Mutating a minibinder against a tail assembly chaperone

The target was a tail assembly chaperone: MEKINAIKGGTEVQVNDKGDTIVCNFGSQEFYADFTELIDNLEKVKKYVAAEEFMRKPEIEQLRIMIGKTNEIMSDIDRVFGERTCKKVFGEITPSPILITDFFDQIIPIAQRYANGRNKELWEKYSRERNGGNINHNRNRQNRRHHK

The starting minibinder was: DDDRYLNVYVYPPPDDDPFPAFPLELSDDPPDDEPYDDPDVVPINININDLDDETIIRRVLRPVREKFGGIDPEEALLRVTFQLRLFLWELDR

Co-folded model of the target and the binder:
Amino acid sequence: MEKINAIKGGTEVQVNDKGDTIVCNFGSQEFYADFTELIDNLEKVKKYVAAEEFMRKPEIEQLRIMIGKTNEIMSDIDRVFGERTCKKVFGEITPSPILITDFFDQIIPIAQRYANGRNKELWEKYSRERNGGNINHNRNRQNRRHHK
Amino acid sequence: DDDRYLNVYVYPPPDDDPFPAFPLELSDDPPDDEPYDDPDVVPINININDLDDETIIRRVLRPVREKFGGIDPEEALLRVTFQLRLFLWELDR
């Protein structure tokens, strides 16, 4: 039987000390759409729980709402990063908002490094095609704008 | 100090890859009026104080779609949106 590993089509990220991994499919339009939607939903939840209307609710109601939103986020995480991702990352508990934020604080820089690496690779290919390898001239103009 | 700018430079894709580069950066310098040397590159500069979803759609996503219509515009829009959401997450820390 031949092995087909989704990791070869994406970036493998270790998520606990046991060596469990999840896959970030930076080459997939579906992953980009799902990840972007998940980030958007997290920001909407952050805005919602910071709003005066939410802060005026009784603490018990605030907790019930947060549990519901947490369950939705956990389902979305498993959809985006693969089955059992929340179990690998958070174990058998329902994570607090702090733990969920900590997860994304660690994943987002990894995603940025891959996006920046692709941007640099693509920019270098384009510059080489356009200028016959004279990248320094174009880079100096861009560096003058944003060097500091 | 309060005026920081998000700079986006959108490059056409190279011949052997359908995906355009979208480097992002922060700058303390206001935009200058000089034309960019390469007419195929789209320079975009947004004051961080004006960042919201509508501004990103209008100032970044729409020009990218208009400029690179020969590229898969939905893929380009998805990748631009992805990179901007990553950047906004880091700013909100």
């Amino acid at each position: 039987m031949e092995k087909i590993n989704a990791i070869k089509g994406g970036t493998e990220v270790q998520v606990n000390d046991k060596g469990d991994t999840i896959v970030c499919n930076f080459g997939s339009q579906e992953f980009y759409a799902d990840f972007t939607e998940l980030i958007d939903n997290l920001e909407k939840v952050k805005k919602y729980v910071a709003a005066e209307e939410f802060m005026r609710k009784p603490e018990i109601e605030q907790l019930r709402i947060m549990i519901g939103k947490t369950n939705e986020i956990m389902s979305d995480i498993d959809r985006v990063f693969g089955e059992r991702t929340c179990k690998k990352v958070f174990g058998e508990i329902t994570p607090s908002p702090i733990l969920i934020t900590d997860f994304f604080d660690q994943i987002i820089p990894i995603a940025q490094r891959y996006a920046n690496g692709r941007n640099k690779e693509l920019w270098e290919k384009y510059s080489r095609e356009r200028n016959g390898g004279n990248i320094n001239h174009n880079r100096n103009r861009q560096n003058r704008r944003h060097h500091k | 100090d309060d005026d920081r700018y998000l700079n986006v430079y959108v490059y056409p894709p190279p011949d052997d890859d359908p995906f355009p580069a979208f480097p992002l950066e922060l700058s303390d310098d206001p935009p200058d009026d000089e034309p960019y040397d390469d007419p195929d590159v789209v320079p975009i500069n947004i004051n961080i104080n004006d960042l919201d979803d509508e501004t990103i759609i209008r100032r970044v996503l729409r020009p990218v779609r208009e400029k690179f219509g020969g590229i898969d515009p939905e893929e380009a829009l998805l990748r631009v949106t992805f990179q901007l959401r990553l950047f906004l997450w880091e700013l909100d820390r």

All structures were computed rather than measured, as was every verdict on whether a mutation strengthened, weakened or preserved binding.

For the first step, D32S/P35Q/D92Y, the binding outlook was likely negative. Binder D32 had formed a salt bridge with target R145, P35 had grazed R141, and D92 had sat near the like-charged E43. The variant could not be placed reliably, so the starting design remained the template. Losing the bridge may have outweighed any relief from repulsion.

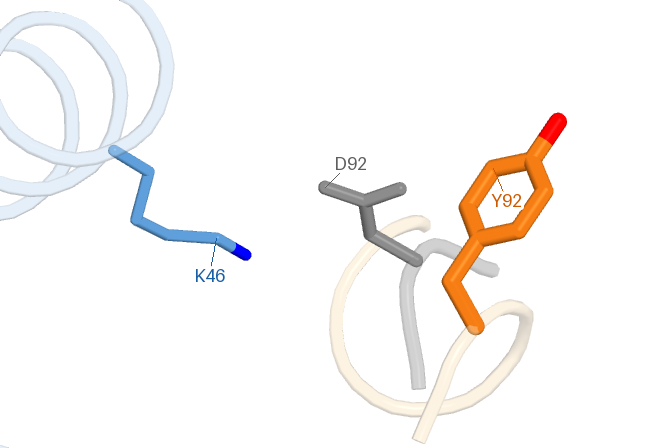
D92Y overlaid on the template pose near target K46, with the old side chain gray, the new one orange and target residues blue. Each close-up shows one of several predicted models, with close polar atoms joined by dashes; the text counts only contacts that most of the models share.

The binder bearing P12I/F22I/F82W was predicted to underperform the template, and its docking was uncertain. Its loop residues P12 and F22 had respectively touched target Y126 and made a backbone hydrogen bond to N119. On the second helix, F82 had nestled against target F26, Y32 and F35, an aromatic cluster that may not accommodate a larger ring.

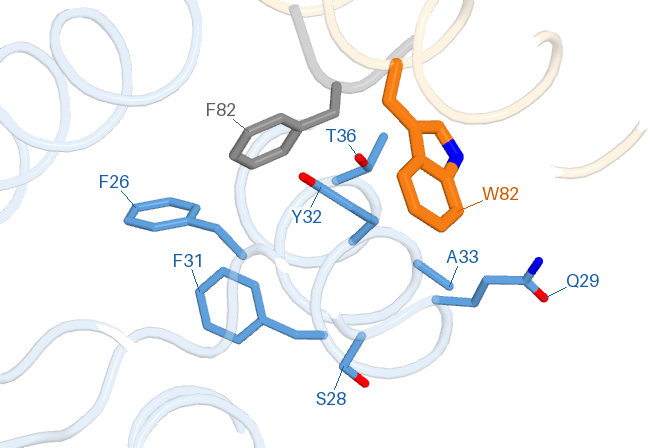
F82W overlaid on the template pose, with target F26, Y32 and T36.

With D17W/W89M, modelled binding worsened, and no dependable pose emerged. Binder D17 had paired with target R118, while W89 had lain against I39, L42, F104 and I108 and hydrogen-bonded to D105. Methionine is hydrophobic but has neither the broad ring nor its NH donor, a plausible loss alongside the salt bridge.

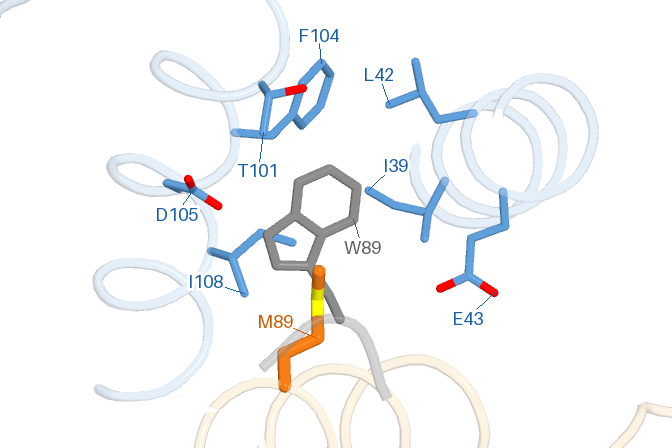
W89M overlaid on the template pose among target I39, L42, F104, D105 and I108.

The outlook for E75P/R85H was likely unfavorable. On the binder's second helix, E75 had hydrogen-bonded to target Q29 and R85 had bridged to target D40. The new complex was unresolved, but proline can disturb a helix, and histidine is shorter than arginine and mostly uncharged.

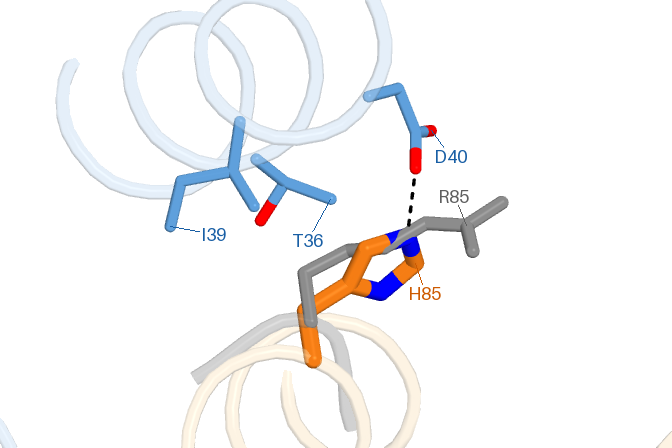
R85H beside target T36, I39 and D40.

The P23L/R85I variant also fell below the template in the predictions, without a settled binding mode. Binder P23 had rested on target N119, and leucine might loosen that loop. Isoleucine, like histidine, was a poor substitute for the charge facing target D40, although neither R85 mutation was tested alone.

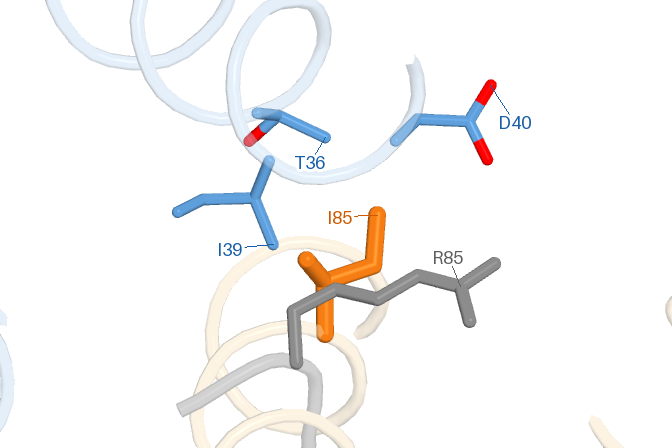
R85I beside target T36, I39 and D40.

Y36W/L86R weakened computed binding and left the pose in doubt. Binder Y36 had made no consistent contact, whereas L86 had fitted among target F35, I108, A111 and Q112. Pushing a charge into that largely nonpolar site seemed the likelier problem.

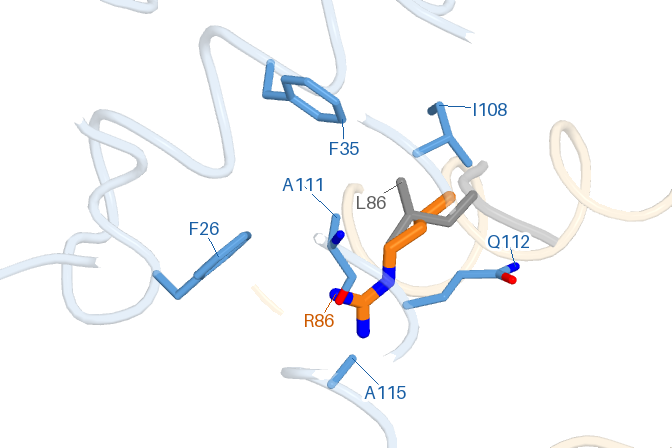
L86R overlaid on the template pose, with target F35, I108, A111 and Q112.

For S27R/F82Q, the forecast was poorer binding, with no reliable placement. Binder S27 lay on a strand with no lasting target contact. Glutamine replaced the F82 ring with a polar amide; together with the tryptophan result, this suggested that the target's aromatic cluster selects for both shape and hydrophobicity.

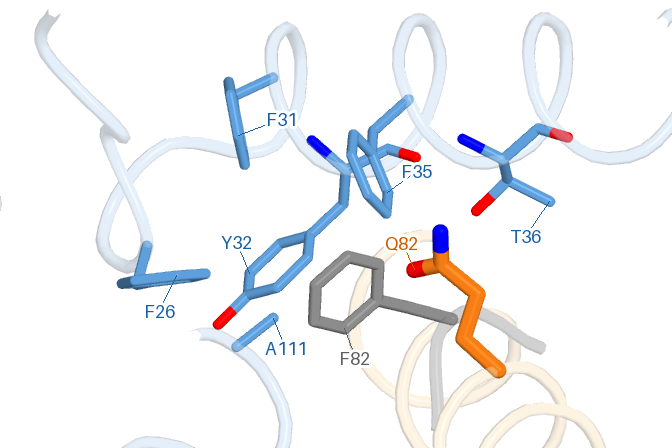
F82Q overlaid on the template pose, with target F26, Y32 and F35.

The binder carrying F19Y/F22P/D72S was modelled as weaker than the template and did not dock convincingly. Its F19 and D72 had only brushed target L122 and Q29, respectively. Proline lacks a backbone NH and might disrupt the F22 bond to target N119, but isoleucine had also appeared in a weaker variant, so the phenylalanine itself may matter.

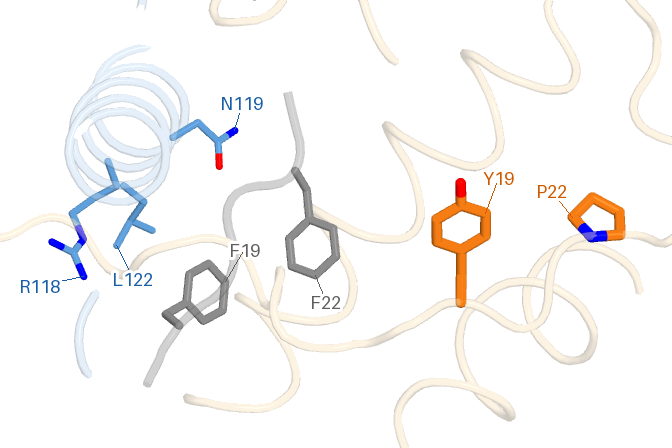
F22P and F19Y overlaid on the template pose near target R118, N119 and L122.

With D16Q/R93Q, predicted binding declined and the pose became indeterminate. Binder D16 had been paired with target K125, though close to the acidic E129, and the terminal R93 with target D105. Neutral glutamines cannot form salt bridges, which probably cost more than easing the repulsion returned.

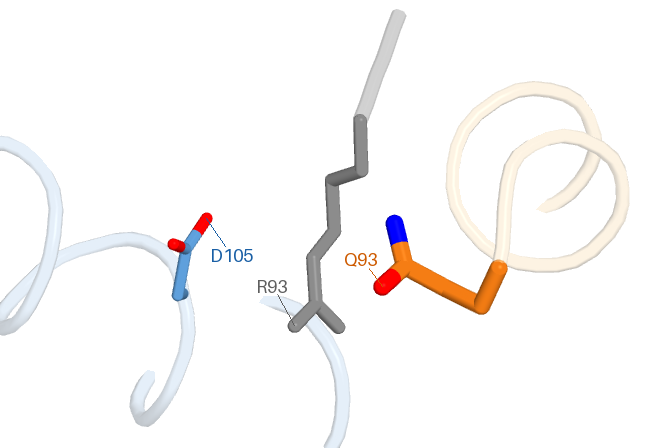
R93Q overlaid on the template pose beside target D105.

The outlook for R79W/E90Q was strongly positive, and it became the template. Binder R79 had touched and hydrogen-bonded to target Y32; tryptophan gave up the bond but spread across Y32, A115, R118 and L122. Binder Q90 kept the contact with target I108 and now hydrogen-bonded to Q112. Elsewhere, binder F19 gained target Y32 and W89 gained T101, while A21 lost N119 and F82 lost F26. Burying a broad neutral ring beside a target arginine was an attractive explanation, but the glutamine may share the credit.

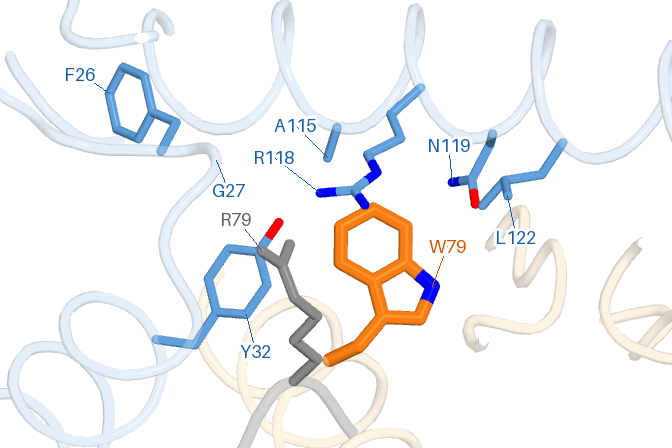
R79W with target Y32, A115, R118 and L122.

The binder bearing Y11L/D15L/N47P was predicted to outperform that template and replaced it. Its L11 still lay against target W123 and Y126, without tyrosine's hydrogen bond to W123. L15 kept the backbone bond and packing with target E129 while removing an acid from beside it, a plausible benefit. P47, like the asparagine, made no persistent contact. Binder Y9 and P23 picked up target W123, the hydrogen bond to Y126 passed from binder D38 to binder D40, and D17 left target L122.

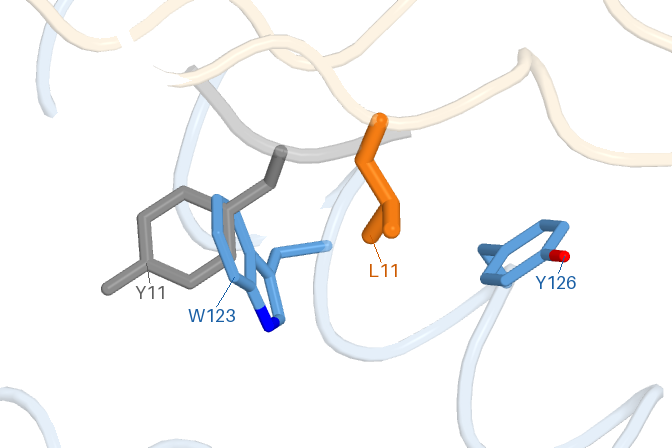
Y11L against target W123 and Y126.

V41Q/R59E/G70D made computed binding much worse. Binder V41 had leaned on target W123, a contact glutamine did not keep; positions 59 and 70 had no stable target contacts before or after. The pose shifted, and despite new contacts elsewhere, binder Y9, P12 and P14 came away from target W123, Y126 and L122, respectively. The lost nonpolar packing may have been responsible, though the added acids could have affected the fold.

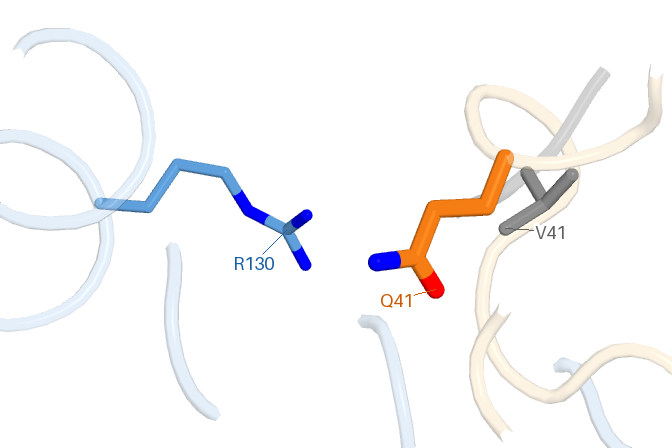
V41Q near target R130, with the old binder superimposed on the new pose.

For Y5T/T81K/R85A, the binding outlook was strongly negative, and no trustworthy complex was obtained. Binder Y5 had not engaged the target, but T81 and R85 had both rested on target T36. Lysine may have crowded that spot, and alanine, like the earlier R85 replacements, could not sustain the bridge to target D40.

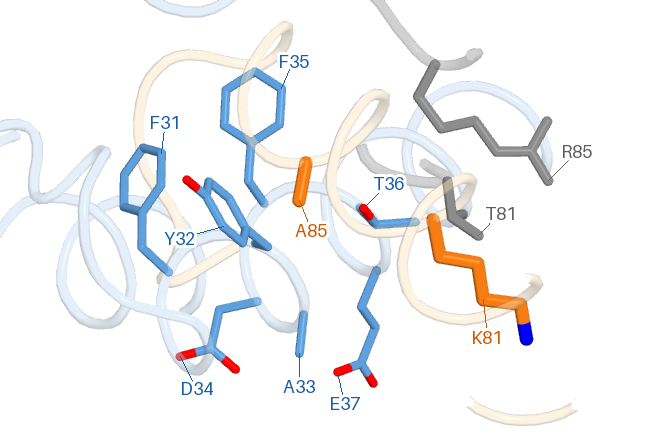
R85A and T81K overlaid on the template pose near target A33, T36 and E37.

The D17E/A21L variant fell far short of the template in the predictions. Binder D17 had by now been bridging to target K125; glutamate paired with R118 instead. Binder A21 had tucked against target L122 and W123, where leucine kept no contact. The pose moved, breaking the bridge from binder D16 to target K125 and bringing R93 near the like-charged target K46. The loop perhaps had little room for longer side chains.

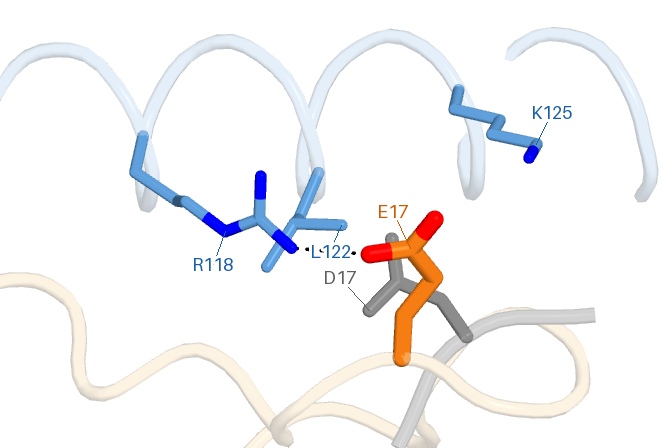
D17E with target R118, L122 and K125.

With P13Y/D38Q/D40Y, modelled binding deteriorated sharply, and the binder's position was unclear. Its P13 had only skimmed target Y126, but its D38 and D40 had both paired with target R130, the latter also hydrogen-bonding to Y126. Neutralizing both acids probably released that anchor.

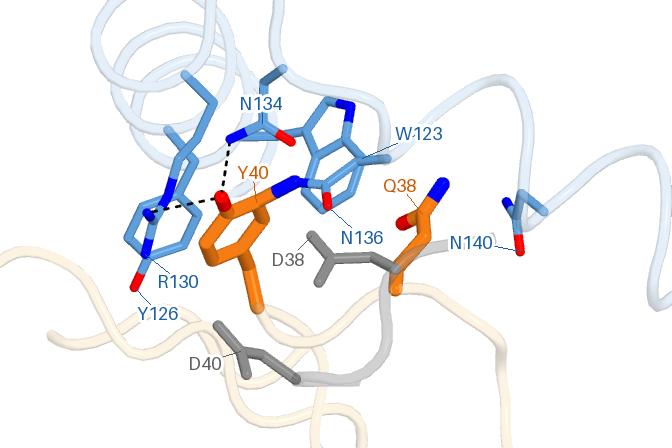
D38Q and D40Y near target W123, Y126 and R130.

The outlook for P30W/P39E/F82E was likewise very poor, with no credible pose. Binder P30 had made no regular contact and P39 had scarcely reached target R130, though both may have shaped the loop. F82 had sat against target F26, Y32, F35 and A111, an unfriendly place for a carboxylate. Every F82 replacement thus accompanied a predicted loss, always with other mutations present.

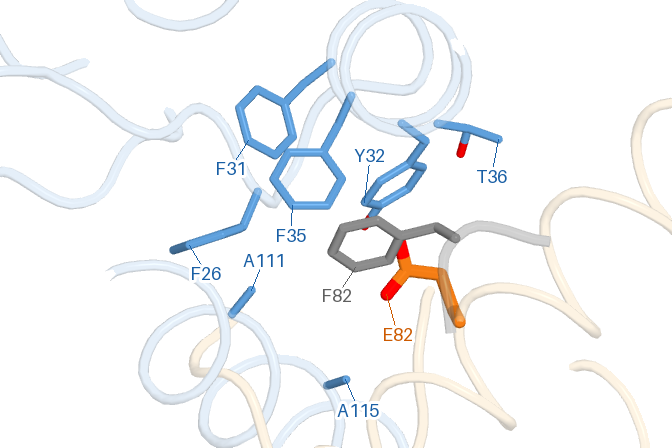
F82E overlaid on the template pose among target F26, Y32, F35 and A111.

The best design carried R79W/E90Q and Y11L/D15L/N47P, had a confidently modelled interface, and was predicted to bind far better than the start: DDDRYLNVYVLPPPLDDPFPAFPLELSDDPPDDEPYDDPDVVPINIPINDLDDETIIRRVLRPVREKFGGIDPEEALLWVTFQLRLFLWQLDR

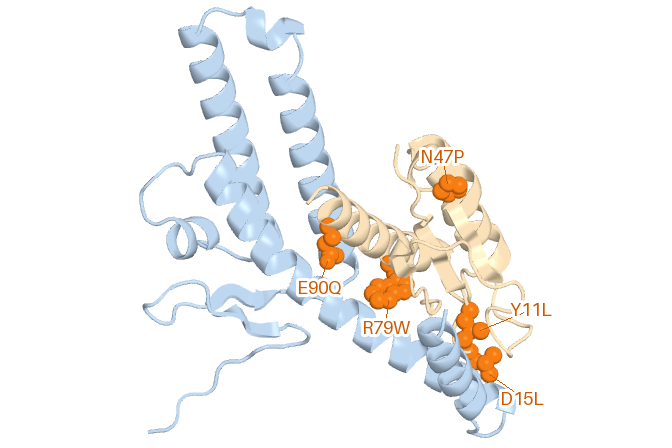
The final complex, with the target pale blue, the binder pale orange and side chains that differ from the start as orange spheres.

Although no mutation was tested alone, the predictions favored a binder helix with a well-fitted hydrophobic face: W79 across target Y32, A115, R118 and L122, F82 in the aromatic cluster, L86 between F35 and I108, and W89 against I39, L42 and F104. Around it, they favored binder R85 and R93 opposite target D40 and D105, and a neutral amide at binder 90 for target Q112.

In the binder's loops, they favored nonpolar L11, A21 and V41 against target W123, an uncharged residue at 15 beside target E129, and acids at 16 and 17 for target K125 and at 38 and 40 for target R130. They argued against polar or charged groups at binder 82 and 86, extra bulk at 21 or 82, a smaller side chain at 89, and giving up the salt bridges around the edge.